# Substitutions in a minibinder against an extracellular solute-binding protein

The target was an extracellular solute-binding protein from Actinomycetota.

Target sequence: MKRKSFRIAISMVLALALTSNFTIAQAASKKPAQAQSAKDVGGLNALIKLAQKEGELNVIALPDYWANYGNIIKKFSEKYGIKVNSADPEASSAEELVAVRTLKGQSRMPDVVDVGLQFAVQGAQEGLWAPYKVSTWNDIPATAKDSAGLWYSDYGGYIAIGYDANLVKTPPKSFADLLNPIYKNQVALNGDPTSSNSAFLSVFATSVAAGKGLAGANNINFALEYWQKMKSSGNFVPVAATPATVEAGQTPILLDWDYLHAKYKGQSGKVDWKVVVPSDALLGGFYAQAVVKNSPHPAAARLWQEFLYSDEGQNMWLQGGARPIRLDALVKAKKHDKTAFALLPATPKGVTPVFPTLQQQLLAKALLTPAWPKL

Starting binder sequence: SNDGITEEERQEDIAETKENIEIVKDRIEYAEEGGKEDPEEYKPALRQLKIALRYAKKLLKEAES

Predicted complex (target, then binder):
């Protein structure tokens, strides 16, 4: 019914109806920077228009090959007409927090982050995030999000061993195998485990491989023992692995996310990259999204979250081989991409996945940080 | 609280959290003492330990409420 009919129907009630409707509309509208949901700016369509007026979105540490982010960025930009500025694609989670702190007040400041869970907690405690709850909030498990909306898990995977079969003639089957001196100068991480989430969880997976649980001191001590042996044997390559280092043969064995190993097949055809699910541990982990407090494009930042947590955005991570946080809800509703789902690596029978709790991850990082440089 | 876990599981979670708090407190004390002589060496460890402590205390408060 148009407002014209409303005016006619309430000639003497017009002032009361107008003031009531006017008050309701004003109460639903906040500035984008203070919005904690799409409803706070008048709904998703209003958020889209506000984000389009901003015209840009600043993202950081999102390489095109990583979990389908190249296509996710392209789709968001095409769907909404918003330019995505993609900074420093190979940055670590620690470097994302540094960028947020050091670029405060500048036009290139990140609007959003995608960080390891321990870095999401760090940023929340430092006051770096703005609270925001996406429309699909209830699909995110309580253990995987901050109840106030400061951060929330987005996608994850399992730590696996990848290797170039042209350079590694004895395939490793376990983390324990990698201690064999036949792997001298061959074993690498995707960065420094004190700053990189994937490297951190790769190191943490070697504590899981000890099979003694993760409570208290058992948490990281077995990983420290393992990596002391790895370094003293000469097996560790102190090069942060990338697709370029794999292509160059610098990092022929790599501990990294299962969904990244699919992207290390190389571009030259000289790399024969194989993936092994380690027989002694199957460690799973997630990243988290956060909206950066006082970022340059607060509506675009929140629209990015709505896109990523929509069925479409979640399925785009799945198409990249990652496991979106809403996967169970999508599967139950039959809204998942069935082809992409079928391509996920099989979990070996008899191997139970381990998802370290956020408390266990924070303890491990706190103990690892001073110890790792001294190994 | 009882969030669909057994009372035994809740008590195990509380016990783990209390153990972690004590580990982190001991490591903070060690790092603060070392930081008097070499603050830059211990600063990264102290940062991470304080983050872990604050989170563990939050969990303990929630679990015991």
């Amino acid at each position: 019914m148009k407002r014209k009919s409303f005016r006619i129907a309430i000639s003497m009630v017009l002032a009361l109806a107008l003031t009531s409707n006017f008050t309701i509309a004003q109460a639903a509208s906040k500035k984008p920077a203070q919005a904690q949901s799409a409803k706070d700016v008048g709904g998703l369509n209003a958020l889209i228009k506000l984000a389009q007026k901003e015209g840009e979105l600043n993202v950081i540490a999102l390489p095109d090959y990583w979990a389908n982010y190249g296509n996710i960025i392209k789709k968001f930009s095409e769907k909404y007409g918003i330019k995505v500025n993609s900074a420093d694609p190979e940055a670590s989670s620690a470097e994302e927090l540094v960028a947020v702190r050091t670029l405060k007040g500048q036009s290139r400041m990140p609007d959003v982050v995608d960080v390891g869970l321990q870095f999401a907690v760090q940023g929340a405690q430092e006051g770096l995030w703005a609270p925001y709850k996406v429309s699909t909030w209830n699909d995110i498990p309580a253990t995987a999000k901050d109840s106030a909306g400061l951060w929330y898990s987005d996608y994850g995977g399992y730590i696996a061993i990848g290797y170039d079969a042209n350079l590694v003639k004895t395939p490793p089957k376990s983390f324990a195998d990698l201690l064999n001196p036949i792997y001298k100068n061959q074993v690498a991480l995707n960065g420094d485990p004190t700053s990189s989430n994937s490297a951190f969880l790769s190191v943490f997976a070697t504590s899981v491989a000890a099979g003694k649980g993760l409570a208290g001191a058992n948490n990281i001590n077995f990983a420290l023992e393992y990596w002391q042996k790895m370094k003293s044997s000469g097996n560790f390559v102190p090069v942060a692995a990338t697709p370029a280092t794999v292509e160059a043969g610098q990092t022929p064995i790599l501990l990294d996310w299962d969904y990244l190993h699919a992207k290390y097949k190389g571009q030259s055809g000289k790399v024969d990259w194989k993936v092994v699910v380690p027989s002694d541990a199957l460690l799973g982990g997630f990243y988290a999204q956060a909206v950066v407090k006082n970022s340059p494009h607060p509506a675009a930042a929140r629209l990015w979250q709505e896109f990523l947590y929509s069925d479409e955005g979640q399925n785009m991570w799945l198409q990249g081989g990652a496991r979106p946080i809403r996967l169970d809800a999508l599967v139950k509703a039959k809204k998942h991409d069935k082809t992409a789902f079928a391509l996920l690596p099989a979990t070996p029978k008899g191997v139970t996945p381990v998802f370290p709790t956020l408390q266990q991850q924070l303890l491990a990082k706190a103990l690892l940080t001073p110890a790792w440089p001294k190994l | 609280s009882n969030d669909g876990i057994t009372e035994e599981e809740r008590q195990e979670d509380i016990a783990e959290t209390k153990e972690n708090i004590e580990i982190v407190k001991d490591r903070i004390e060690y790092a603060e003492e070392g930081g008097k002589e070499d603050p830059e060496e211990y600063k990264p460890a102290l940062r991470q330990l304080k983050i872990a402590l604050r989170y563990a205390k939050k969990l303990l408060k929630e679990a015991e409420s």

All structures and outcomes described here were predicted by computation, and none was tested experimentally.

## The central interface and its margins

Design 1 combined the binder substitutions Asn20→Glu and Tyr55→Val. Asn20, in helix 1, had hydrogen-bonded to target Gln359 and touched Leu363, while Tyr55, in helix 2, had rested against target Val121, Leu358, Gln359 and Leu362. Predicted affinity was far lower than for the starting binder, and no reliable binding arrangement emerged. Valine probably covered too little of this largely nonpolar patch, and glutamate lacks asparagine's hydrogen-bond donor.

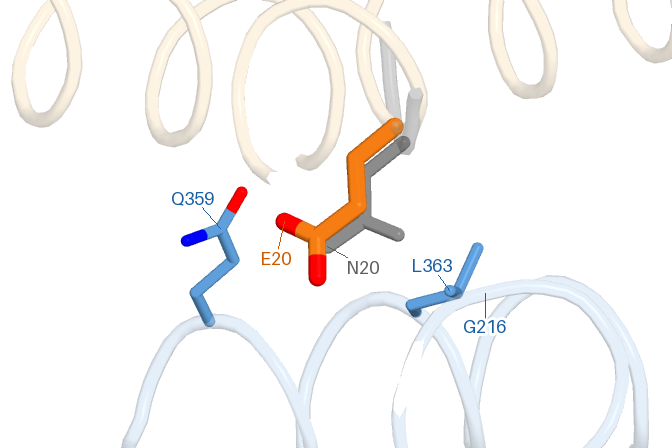
Asn20→Glu, overlaid on the earlier pose near target Gly216, Gln359 and Leu363, with the old side chain in gray, the new one in orange and target residues in blue. The close-ups each come from a single predicted structure, whose polar contacts are dashed; the text counts only contacts that most of the models share.

Design 2 paired Gln48→Ile with Tyr55→Glu, again replacing the tyrosine along with a glutamine that lay against target Lys365, Ala366 and Thr369. The pair was predicted to be strongly deleterious, leaving the binder's position uncertain. A carboxylate among the target's leucines would be costly to bury, although the shorter, branched Ile48 may also have contributed.

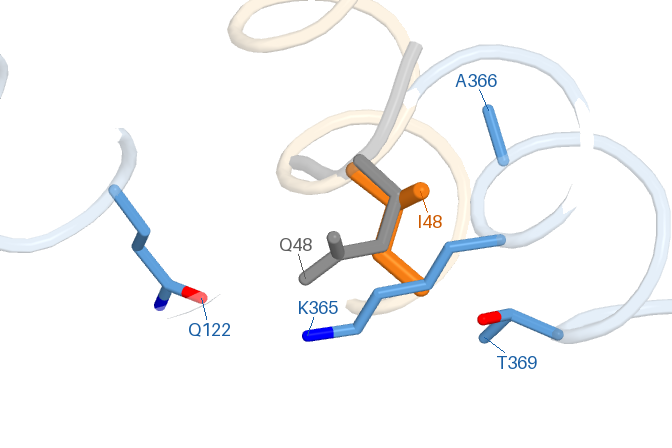
Gln48→Ile, overlaid on the earlier pose near target Gln122, Lys365, Ala366 and Thr369.

Design 3 introduced Arg54→Phe and Leu59→Phe, whose original side chains touched target Gln125 and Gln359, respectively. It underperformed the starting binder by a wide margin in silico and could not be placed reliably. Rigid rings may have suited these polar neighbors less well than the more flexible originals.

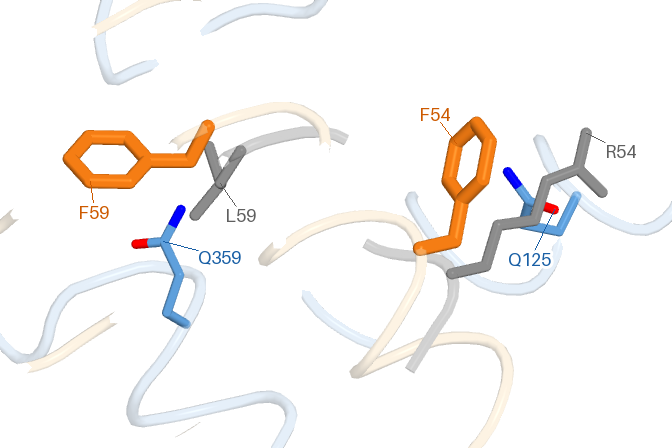
Arg54→Phe and Leu59→Phe, with target Gln125 and Gln359.

Design 4 carried Gln48→Met, Lys50→Arg and Ile51→Phe. Gln48 had lain along target Lys365, Ala366 and Thr369, and Lys50 had no persistent contact. Ile51 had nestled against target Gln122 and Gln125, with a backbone hydrogen bond to the latter. The combination was computed to be highly unfavorable, with no well-defined complex. Crowding by Phe51 or the loss of the Gln48 amide seemed likelier causes than the conservative change at position 50.

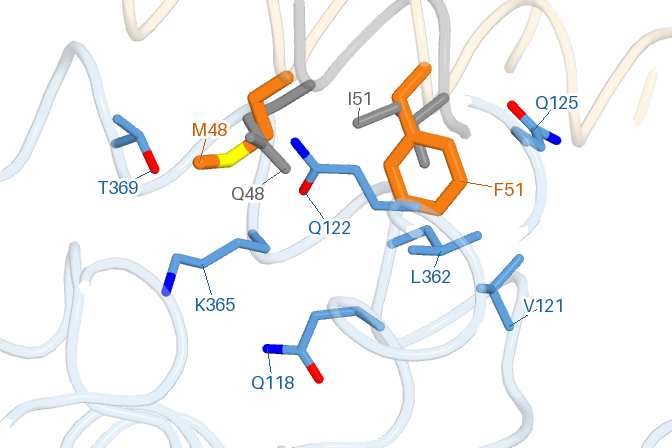
Gln48→Met and Ile51→Phe, with target residues including Gln122, Gln125, Lys365 and Thr369.

In design 5, Glu16→Asp shortened a residue that touched target Ala215 and hydrogen-bonded to Gln360, and Ala52→Trp enlarged one that faced target Leu362. Predicted affinity was much lower, and the binding mode was unresolved. Tryptophan probably overfilled the space occupied by a methyl group, and aspartate may have fallen short of Gln360.

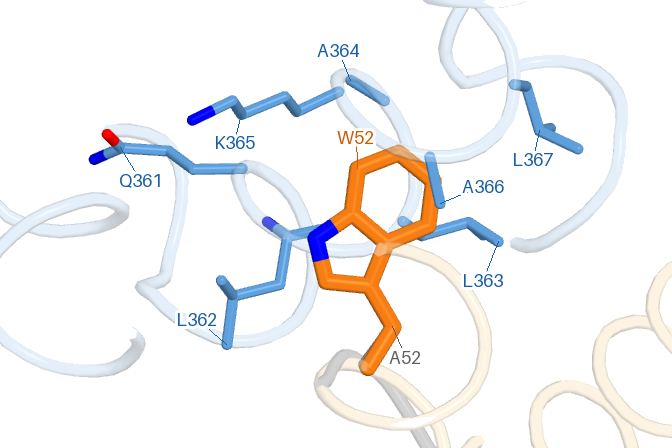
Ala52→Trp, overlaid on the earlier pose beside target residues Gln361 to Leu367.

## The start and middle of helix 2

Design 6 combined Asp13→Leu, at a position without lasting target contact, with Glu41→Ile, which removed a salt bridge to target Lys374. It outperformed the starting binder in silico and became the best design so far. Ile41 lay against target Pro370 and Lys374, and Leu13 grazed target Gln359. Binder Tyr42 now touched Pro370 and hydrogen-bonded to Lys374, while binder Asn20 gained a hydrogen bond to the backbone of target Gly216. Nonpolar contact with the proline ring and lysine chain may have been worth more than the salt bridge, although neither substitution was tested alone.

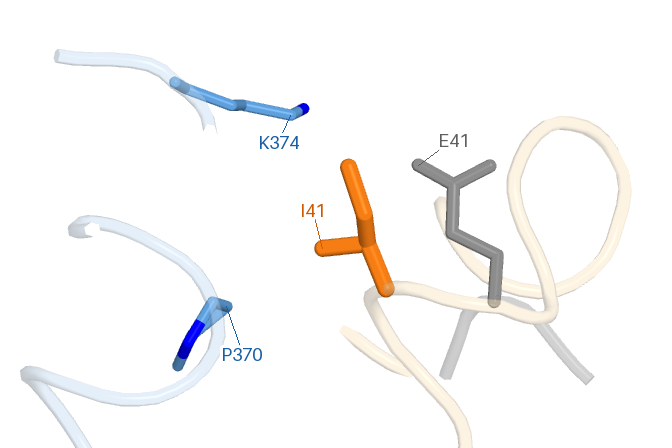
Glu41→Ile, with target Pro370 and Lys374.

Design 7 added Ile51→Thr, Arg54→Tyr and Tyr55→Asn to that background. Ile51 and Arg54 had both engaged target Gln125, Ile51 had also touched Gln122, and Tyr55 had covered target Leu358, Gln359 and Leu362. The set was predicted to be severely deleterious and gave no dependable placement. Small polar residues at 51 and 55 presumably stripped away much of the central nonpolar surface.

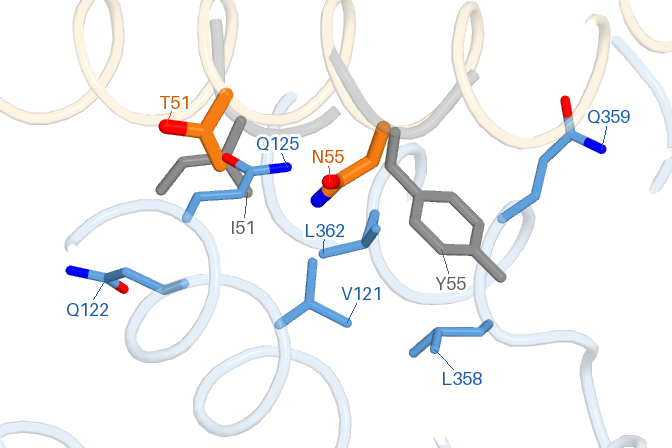
Tyr55→Asn and Ile51→Thr, overlaid on the earlier pose near target residues including Gln122, Gln125, Leu358 and Leu362.

Design 8 comprised Gly35→Ala, Leu49→Phe and Ala56→Phe. Gly35 had no regular target contact, Leu49 touched target Ala366, and Ala56 only brushed target Gln359. Predicted affinity was higher, making this the best design so far, with the substitutions from design 6 retained.

Phe49 spread across target Ala366, Leu367 and Pro370, and Phe56 across target Gln359, Leu362 and Leu363. Binder Ile41 reached target Pro373, and binder Gln48 gained a hydrogen bond to target Lys365. Binder Glu16, Glu19 and Asn20 lost their contacts with target Ala215 or Gly216. The rings plausibly filled spare room along the target's nonpolar helical face. Ala35 remained away from the target but may have stabilized helix 1, so individual contributions could not be separated.

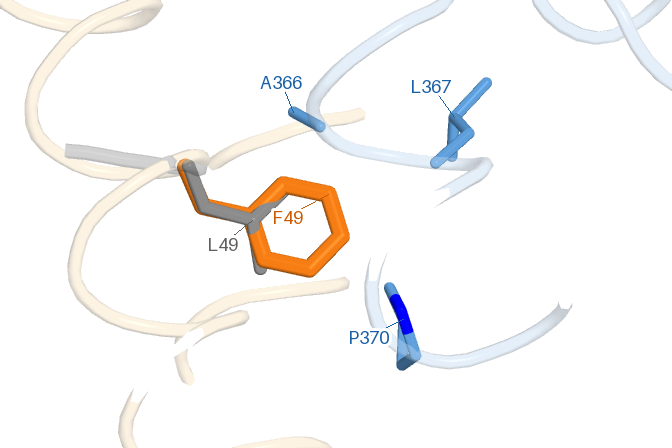
Leu49→Phe, with target Ala366, Leu367 and Pro370.

## Contacts around target Gln125 and Gln359

Design 9 joined Glu16→Tyr to Ile51→Thr. Glu16 had hydrogen-bonded to target Gln360, and Ile51 had sat against target Gln122 and Gln125. The variant underperformed the best design so far heavily in silico, and its orientation on the target was uncertain. Tyrosine may have been unable to reproduce the glutamate's bond, while threonine offered less nonpolar surface than isoleucine.

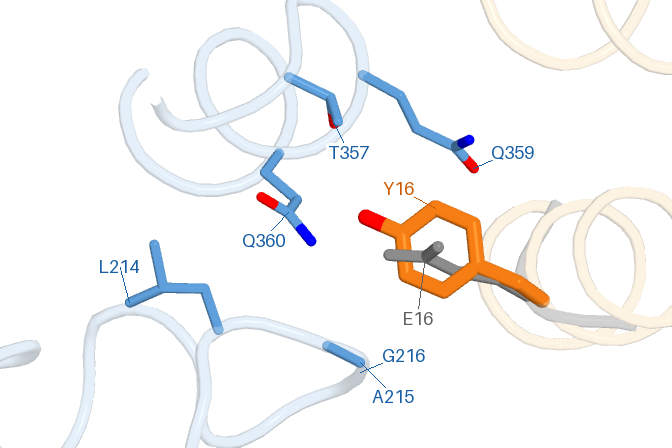
Glu16→Tyr, overlaid on the earlier pose near target residues including Ala215, Gly216, Gln359 and Gln360.

Design 10 contained Arg54→Asn and Phe56→Tyr. Arg54 had touched and hydrogen-bonded to target Gln125, and Phe56 had covered target Gln359, Leu362 and Leu363. These substitutions were computed to be very unfavorable, with no trustworthy complex. The added hydroxyl may have been poorly accommodated beside the leucines, or asparagine may have been too short to reach Gln125.

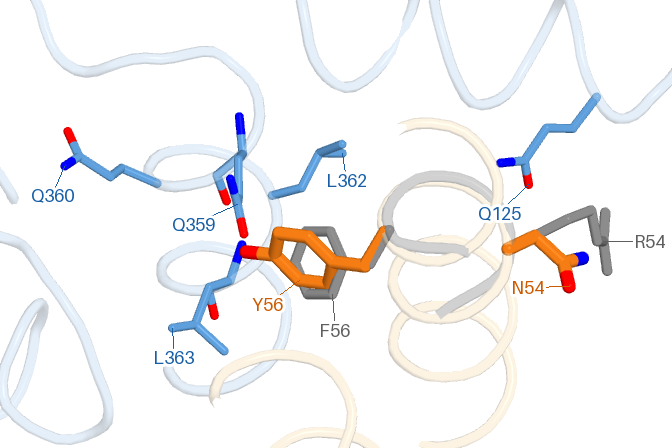
Phe56→Tyr and Arg54→Asn, overlaid on the earlier pose near target Gln125, Gln359, Gln360, Leu362 and Leu363.

Design 11 used Glu16→Lys and Ile51→Lys, replacing the binder's partner for target Gln360 and its contact with target Gln122 and Gln125. Predicted affinity fell sharply, and no clear binding mode remained. Lysine could not accept a hydrogen bond as Glu16 could, and at 51 it put a flexible, charged chain where a compact nonpolar one seemed to fit.

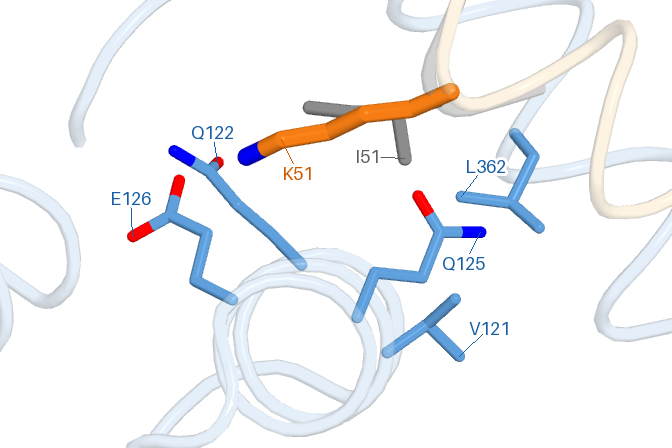
Ile51→Lys, overlaid on the earlier pose near target Val121, Gln122, Gln125, Glu126 and Leu362.

Design 12 combined Asn20→Ile, Tyr55→Leu and Ala63→Pro. Asn20 had hydrogen-bonded to target Gln359, Tyr55 had contacted target Val121, Leu358 and Leu362, and Ala63 had no consistent partner. The outcome was predicted to be strongly deleterious, and the binder's placement was unreliable. Ile20 could not supply the side-chain hydrogen bond, leucine probably could not match the ring's reach, and proline may have frayed the end of helix 2.

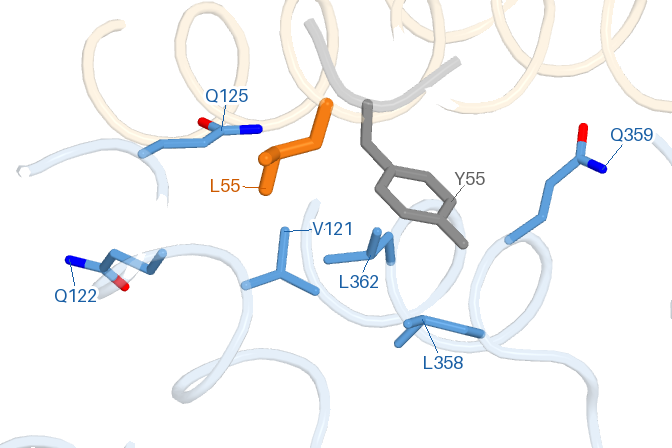
Tyr55→Leu, overlaid on the earlier pose near target residues including Val121, Leu358 and Leu362.

## Along the length of helix 2

Design 13 carried Tyr42→Glu, Ala52→Leu and Phe56→Trp. Tyr42 had touched target Pro370 and hydrogen-bonded to Lys374, Ala52 had faced target Leu362, and Phe56 had covered target Gln359, Leu362 and Leu363. Predicted affinity was far below that of the best design so far.

Locally the contacts looked reasonable: Glu42 formed a salt bridge with target Lys374, Leu52 touched Leu362, and Trp56 hydrogen-bonded to Gln359 while still contacting both leucines. Binder Ile23 and Tyr55 also picked up target Leu363 and Gln125, respectively. However, position 42 lost Pro370, and binder Glu16, Thr17 and Asn20 lost their hydrogen bonds to target Gln360 or Gln359. The extra bulk at 52 and 56 may have shifted helix 1 away from those partners.

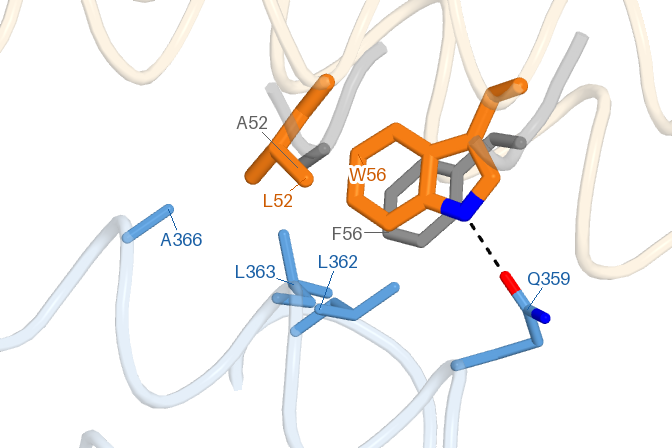
Phe56→Trp and Ala52→Leu, with target Gln359, Leu362, Leu363 and Ala366.

Design 14 brought together Gln48→Arg, Phe49→Tyr and Leu59→Ala. Gln48 had hydrogen-bonded to target Lys365, Phe49 had lain over target Ala366, Leu367 and Pro370, and Leu59 had touched target Gln359. The variant underperformed greatly in silico, without a credible bound structure. Arginine may have been repelled by Lys365, and the tyrosine hydroxyl may have lacked a partner on this nonpolar surface.

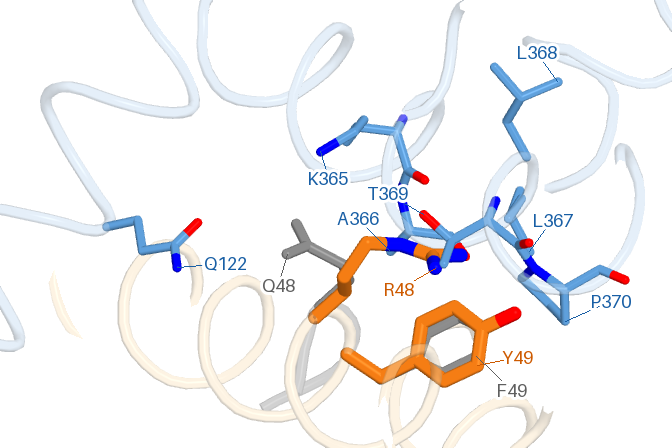
Gln48→Arg and Phe49→Tyr, overlaid on the earlier pose near target residues including Lys365, Ala366, Leu367 and Pro370.

Design 15 paired Arg54→Lys with Leu59→Ser, replacing the residues that met target Gln125 and Gln359, respectively. The pair was predicted to be about neutral and was not carried forward. Lys54 still lay against Gln125 without the hydrogen bond, Ser59 scarcely reached Gln359, and binder Ile23 gained contact with target Leu363. Neither the Arg54 hydrogen bond nor the bulk of Leu59 appeared essential, which also made Ala59 a less likely cause of the result in design 14.

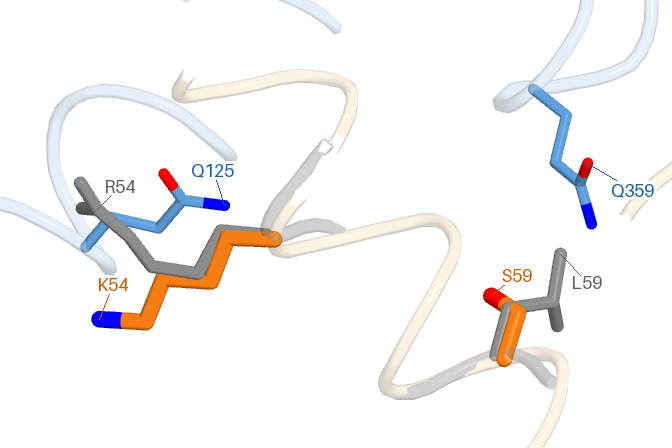
Arg54→Lys and Leu59→Ser, with target Gln125 and Gln359.

## The complex as a whole

Design 8 was the best overall, carrying Asp13→Leu, Gly35→Ala, Glu41→Ile, Leu49→Phe and Ala56→Phe. Its interface was modelled with confidence, and its predicted affinity was higher than that of the starting binder.

Final binder sequence: SNDGITEEERQELIAETKENIEIVKDRIEYAEEGAKEDPEIYKPALRQFKIALRYFKKLLKEAES

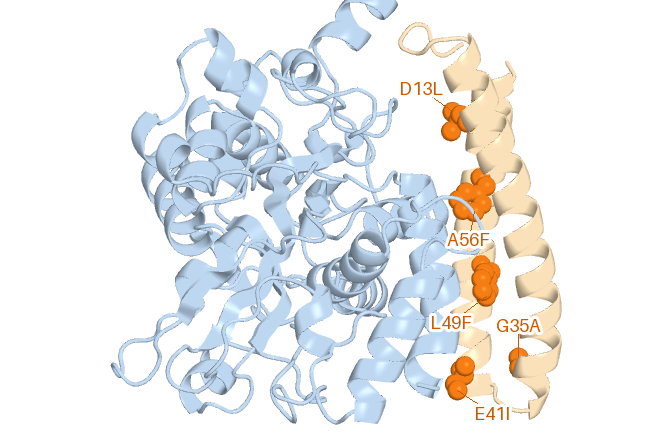
The final complex, with the target in pale blue, the binder in pale orange and side chains that differ from the start as orange spheres.

Because substitutions were always made in groups, preferences at single positions remained inferences. The predictions favored a nonpolar stripe on binder helix 2 along the target helix from Leu358 to Lys374: isoleucine at 41, phenylalanine at 49 and 56, a small alanine at 52, and tyrosine at 42 and 55. Ile51 supplied compact contact with target Gln122 and Gln125. Around this stripe, they favored keeping binder Glu16, Thr17, Asn20 and Gln48 as hydrogen-bond partners for target Gln360, Gln359 and Lys365. Position 54 appeared to suit a long, flexible basic residue, and position 59 tolerated serine.

The predictions disfavored designs that shrank Tyr55, enlarged Ala52, replaced Ile51 with polar or aromatic residues, added a hydroxyl or more bulk to the phenylalanines, or gained local contacts at the expense of the helix 1 hydrogen bonds.